Reshaping a nanobody against a bacterial O-acetyl-ADP-ribose deacetylase

The starting design was a 125-residue nanobody (VHH), set against a patch of helix, strand and loop on an O-acetyl-ADP-ribose deacetylase from an unclassified bacterium. All structures and binding outcomes here were computed, not measured.

Target sequence: MGLQFIKGDITEIKADVIVNAANTELKHGGGVARAILLKGGKIIQEESDKIGWVDLGDFAITSAGNLKAKKIVHIPTIDYKNSKKISYSMLESVLIKVFSWCKENKMKSIALPLLGTGVVGLEKERAKEIIKKVARDFEDLDVMVVEK

Starting nanobody: QVQLVESGGGLVQAGGSLRLSCAASGRTSDIFAVGWFRQAPGKEREFVAAIRRILDETYYADSVKGRFTISRDNAKNTVYLQMNSLKPEDTAVYYCAAVTLGVGGRFRPELFDYWGQGTQVTVSS

Numbering runs sequentially along each chain and follows no antibody scheme. In CDR3, Gly102 made a backbone-to-backbone hydrogen bond with target Ile61, Leu101 lay against target Glu47, Lys50 and Ile51, and Arg106 formed a salt bridge with target Asp55. CDR2 placed Ile54 on target Phe59 and Trp101, and paired Arg52 with target Asp58 and Glu57 with target Lys97. Phe32 of CDR1 rested on target Ile61.

Round 1. G104R and L111D came together in CDR3. Gly104 had grazed target Ile51, Val54 and Asp58 through Ala60, while Leu111 had leaned on target Lys50. Looking at this pair, the predicted binding verdict was strongly unfavorable. No reliable pose emerged. Crowding at 104 or lost packing at 111 could have been responsible, but this round could not separate them.

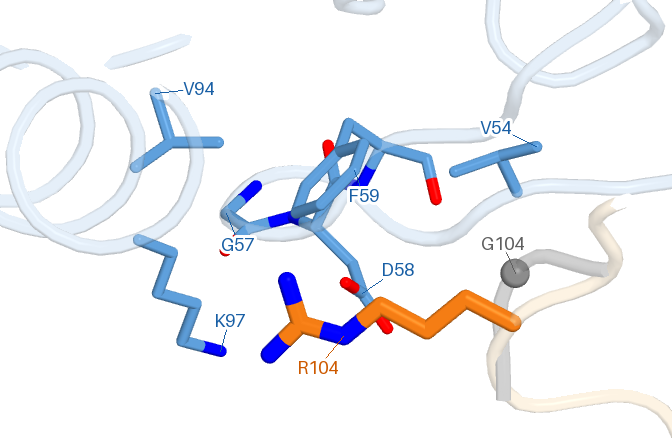
G104R laid onto the earlier design's pose near target Val54, Asp58 and Phe59, with the old side chain gray, the new one orange and target residues blue. Each close-up shows one of several predicted models, with close polar atoms joined by dashes; the text follows the consensus of the predictions, so the two can differ.

Round 2. G102D replaced the glycine whose backbone bonded to target Ile61. This variant was predicted to be a much weaker binder than the running best, still the starting design. It could not be placed confidently on the target. Backbone pairing brings two chains very close, probably leaving little room for a side chain.

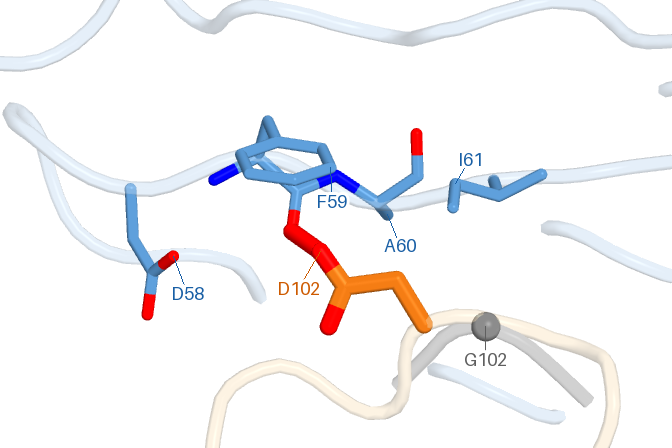
G102D beside target Asp58, Phe59, Ala60 and Ile61.

Round 3. I54V trimmed one carbon from the CDR2 residue lying on target Phe59 and Trp101. In silico, it raised affinity for the target, and it became the running best. Val54 kept both aromatic contacts and added target Lys97. The shorter branched side chain may have fitted this hydrophobic patch more snugly.

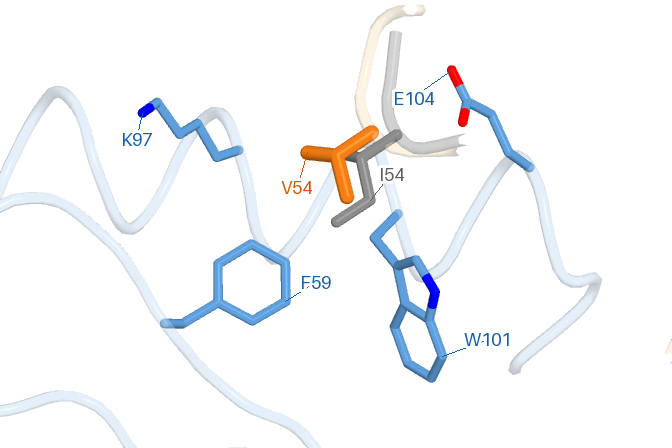
I54V among target Phe59, Lys97, Trp101 and Glu104.

Round 4. R53N was combined with R106Y. Arg53 had only brushed target Trp101, Glu104 and Asn105, whereas Arg106 had stacked against target Trp53 and paired with Asp55. The model output was improved binding, so both were carried forward. Asn53 hydrogen-bonded to target Asn105. Tyr106 lay on target Trp53 and Asp55 and hydrogen-bonded to the latter, a natural role for a ring bearing a hydroxyl. This round alone could not assign the credit.

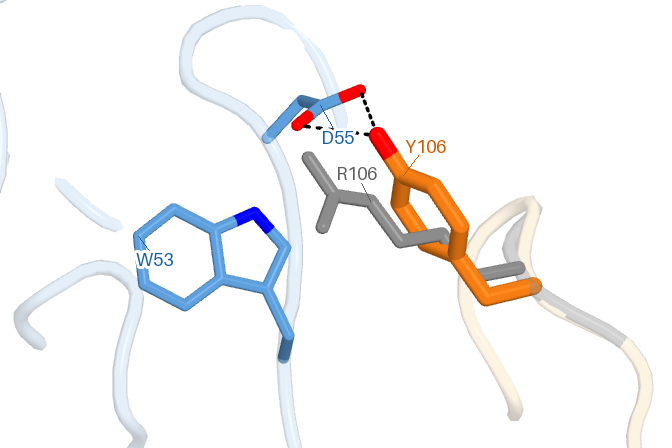
R106Y next to target Trp53 and Asp55.

Round 5. G104E put an acid where glycine had lightly touched target Ile51, Asp58 and Phe59. Our calculations indicated that it strongly disfavored complex formation. There was no dependable pose to inspect. Repulsion from target Asp58 was possible, but a simple lack of space would also have fitted round 1.

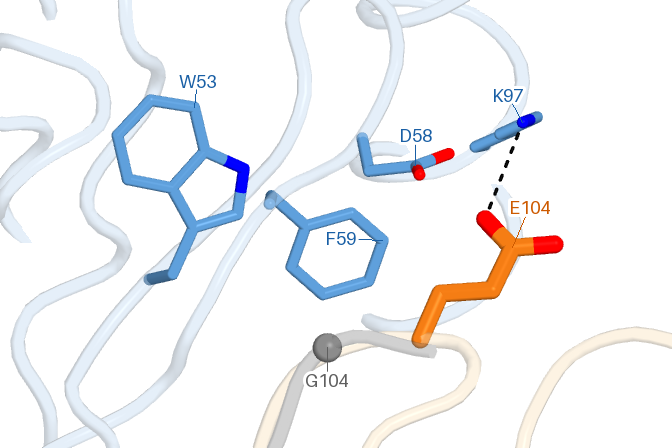
G104E with target Trp53, Asp58, Phe59 and Lys97.

Round 6. G102L tried a hydrophobic residue at the backbone link to target Ile61. The computed verdict on binding was heavily unfavorable. Leu102 packed against target Phe59, Ala60 and Ile61, but the backbone hydrogen bond was gone. Binder Phe32 left Ile61 for target Trp101, which binder Val54 also contacted, and Leu101 lost target Lys50. As aspartate had also fared badly here, bulk that displaced the loop seemed the likely cause.

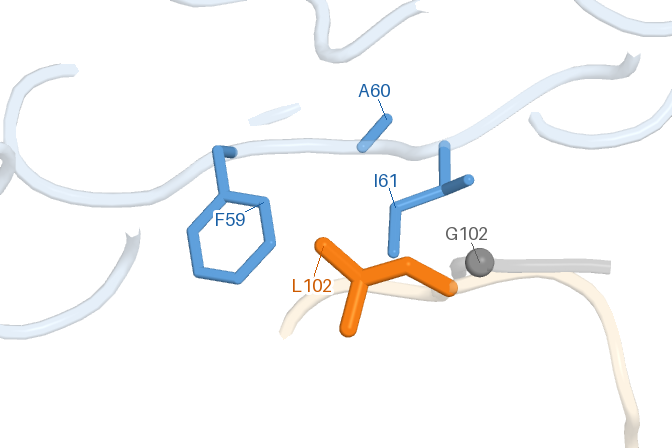
G102L against target Phe59, Ala60 and Ile61.

Round 7. G104S added a small polar side chain to the glycine skirting target Ile51, Asp58 and Phe59. The variant was modelled as a weaker binder than the running best. Ser104 did contact target Val54 and hydrogen-bond to Asp58, so new contacts were no guarantee of a gain. The loop may have needed glycine's small size or its backbone freedom.

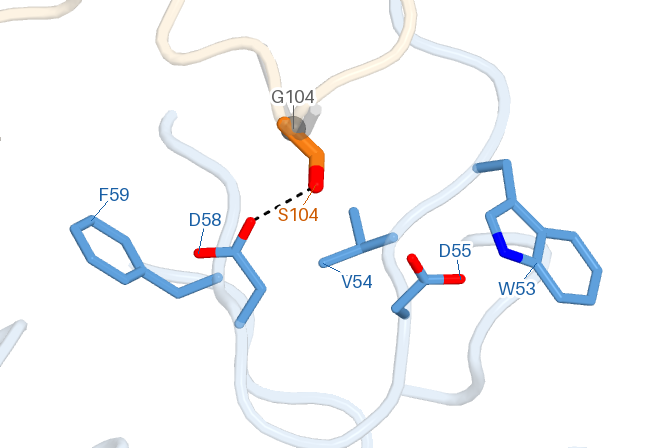
G104S near target Trp53, Val54, Asp55, Asp58 and Phe59.

Round 8. G105R changed the next glycine along, which had made only glancing contact with target Asp58. In silico, affinity rose, and Arg105 joined the running best. It merely brushed target Asp55 and Asp58, with no salt bridge, so the contacts did not explain the gain. A positive charge near two acids may have helped at longer range.

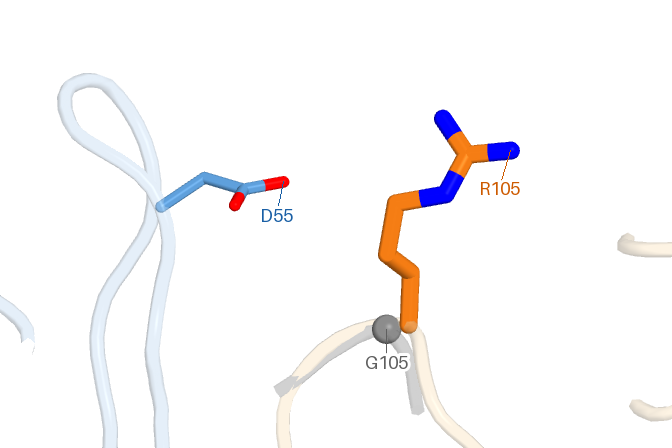
G105R alongside target Asp55.

Round 9. R52N removed the CDR2 arginine that formed a salt bridge with target Asp58 while sitting near the like-charged target Lys97. The model returned severely impaired binding and no trustworthy pose. Asparagine is short and neutral, so it presumably could not replace the salt bridge, which appeared to outweigh any repulsion from the lysine.

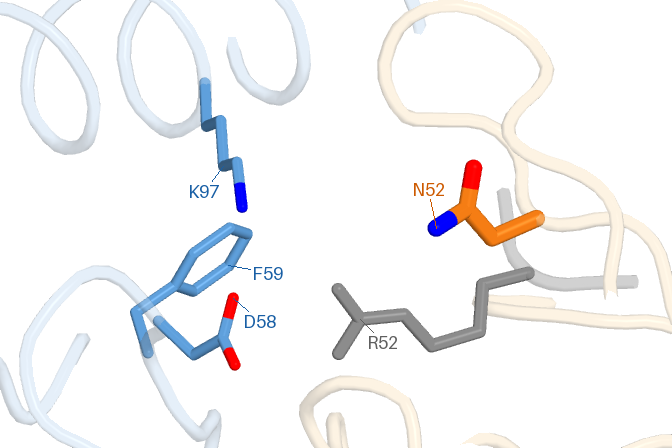
R52N with target Asp58, Phe59 and Lys97.

Round 10. R108H and E110Y were made together. Arg108 had hydrogen-bonded to the backbone of target Lys50, and Glu110 had barely reached that residue. Our calculations indicated that the pair disfavored complex formation. His108 held no consistent contact, and Tyr110 remained marginal to Lys50. Losing arginine's reach was a plausible cause, as was losing an acid near the lysine, but neither substitution was tested alone.

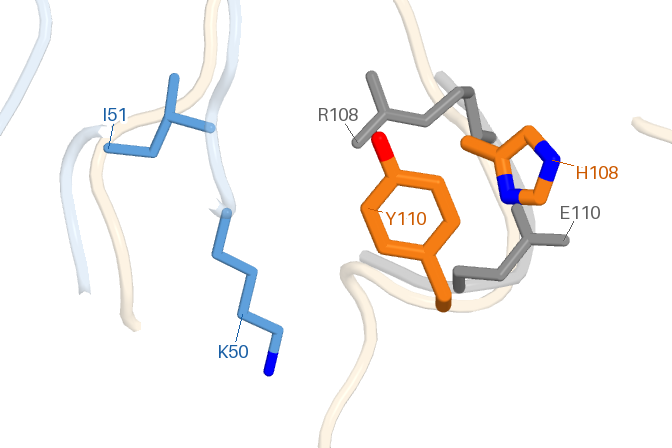
R108H and E110Y near target Lys50 and Ile51.

Round 11. L111E swapped out the leucine lying along target Lys50. Looking at this substitution, the predicted binding verdict was sharply unfavorable, and the complex had no well-defined pose. An acid beside a lysine sounds attractive, but much of lysine's side chain is hydrocarbon, and leucine probably served to cover it. The aspartate in round 1 may have had the same problem.

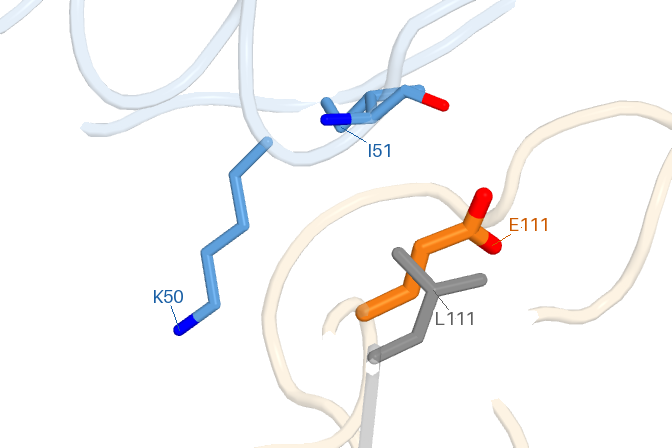
L111E beside target Lys50 and Ile51.

Round 12. N53R restored the original arginine in place of the asparagine bonded to target Asn105. The variant was predicted to bind about as well as the running best, which kept Asn53. Arg53 formed a salt bridge with target Glu104, and binder Phe32 picked up target Phe59. One polar contact apparently stood in for another, suggesting that R106Y had supplied most of the gain in round 4.

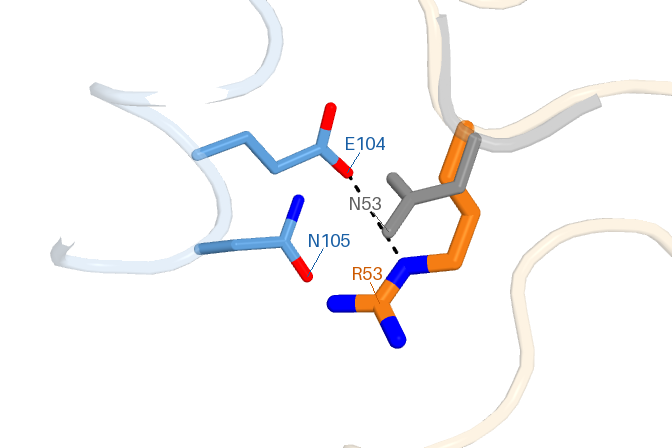
N53R facing target Glu104 and Asn105.

Round 13. D113F replaced a CDR3 aspartate that formed a salt bridge with target Lys50 in the running best. In silico, it lowered affinity for the target. Phe113 packed against the lysine but could not pair with its charge. Lys50 thus seemed to suit a division of labor, with hydrophobic cover from position 111 and an acid at 113.

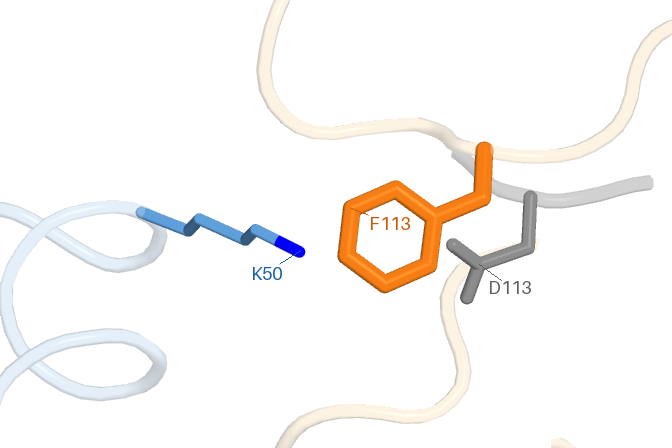
D113F next to target Lys50.

Round 14. F32I exchanged the CDR1 ring resting on target Ile61 and Trp101 for a branched aliphatic side chain. The model output was greatly impaired binding. Ile32 kept both contacts and binder Val54 gained target Trp101, but Leu101 lost target Lys50 and Ile51, and Leu111 also came off Lys50. The ring may have set the angle that let CDR3 lie against that helix.

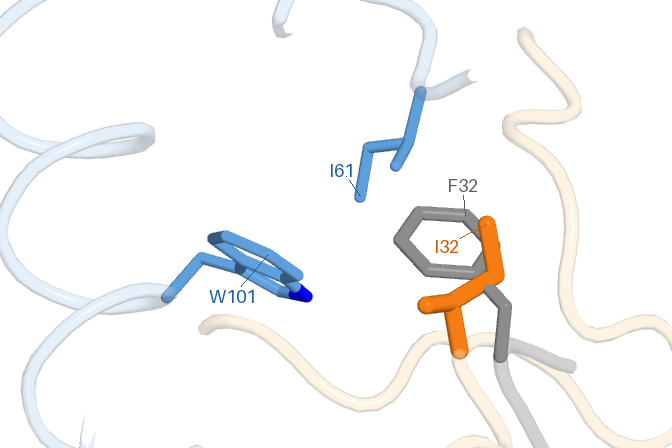
F32I with target Ile61 and Trp101.

Round 15. G104R returned, this time alone, at a glycine now just skimming target Val54 and Asp58. Our calculations indicated that it strongly disfavored complex formation, leaving no credible pose. Arginine therefore needed no help from L111D to disrupt the modelled complex. With positive, negative and small neutral residues all losing, size or backbone shape was a likelier explanation than charge.

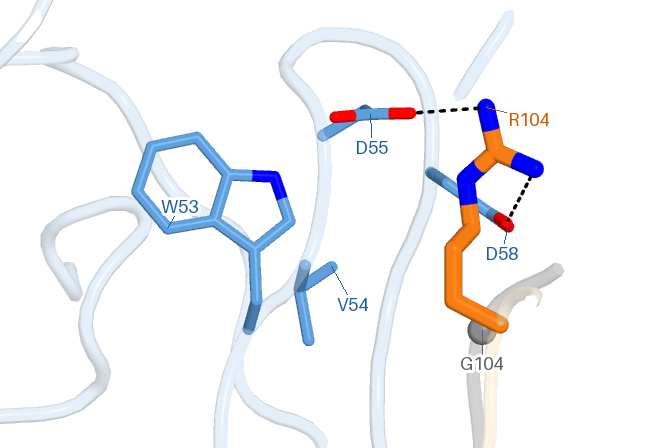
G104R near target Trp53, Val54, Asp55 and Asp58.

Round 16. F32L was paired with G104I. Phe32 had lain on target Ile61 and Trp101, and Gly104 had grazed target Val54 and Asp58. The predicted binding verdict was again strongly unfavorable, with no settled pose. Both positions had already proved sensitive on their own, so either substitution could have been responsible.

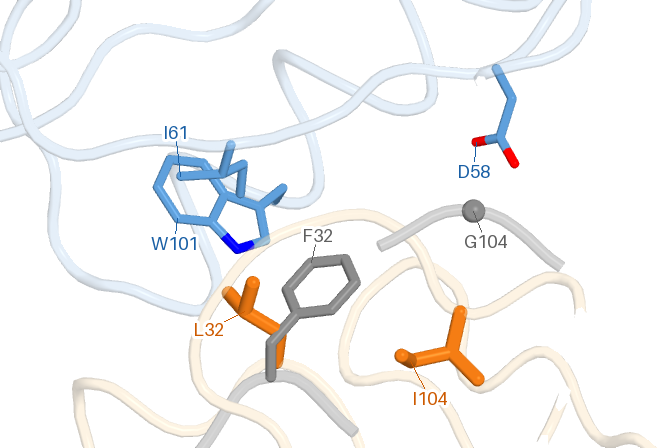
F32L and G104I with target Asp58, Ile61 and Trp101.

The best design overall came from round 8 and carried R53N, I54V, G105R and R106Y. It was predicted to bind far better than the start, with a confidently modelled interface.

Final nanobody: QVQLVESGGGLVQAGGSLRLSCAASGRTSDIFAVGWFRQAPGKEREFVAAIRNVLDETYYADSVKGRFTISRDNAKNTVYLQMNSLKPEDTAVYYCAAVTLGVGRYFRPELFDYWGQGTQVTVSS

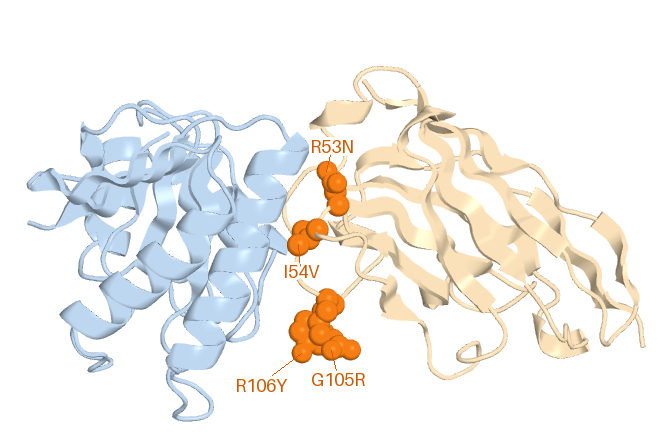
The whole final complex, with the target pale blue, the binder pale orange and side chains that differ from the start as orange spheres.

For this target, the predictions favored a CDR3 able to lie close to the surface, with glycine at 102 to pair with the backbone of target Ile61 and another glycine at 104. On the hydrophobic patch formed by target Phe59, Ile61 and Trp101, they favored phenylalanine at binder position 32 and a compact valine at 54. Tyrosine at 106 appeared to suit target Trp53 and Asp55.

Among the charged contacts, the predictions favored Arg52 opposite target Asp58 and Arg105 near the same acidic loop. Target Lys50 was best served by Leu111 along its side chain and Asp113 at its charge, probably helped by Arg108 at its backbone. Position 53 accepted either asparagine or arginine. Binder Leu101, Leu55 and Glu57 also made contacts in the final design but were never varied.

The predictions argued against adding side chains at 102 or 104, putting an acid at 111, replacing the ring at 32, or giving up the salt bridges at 52 and 113.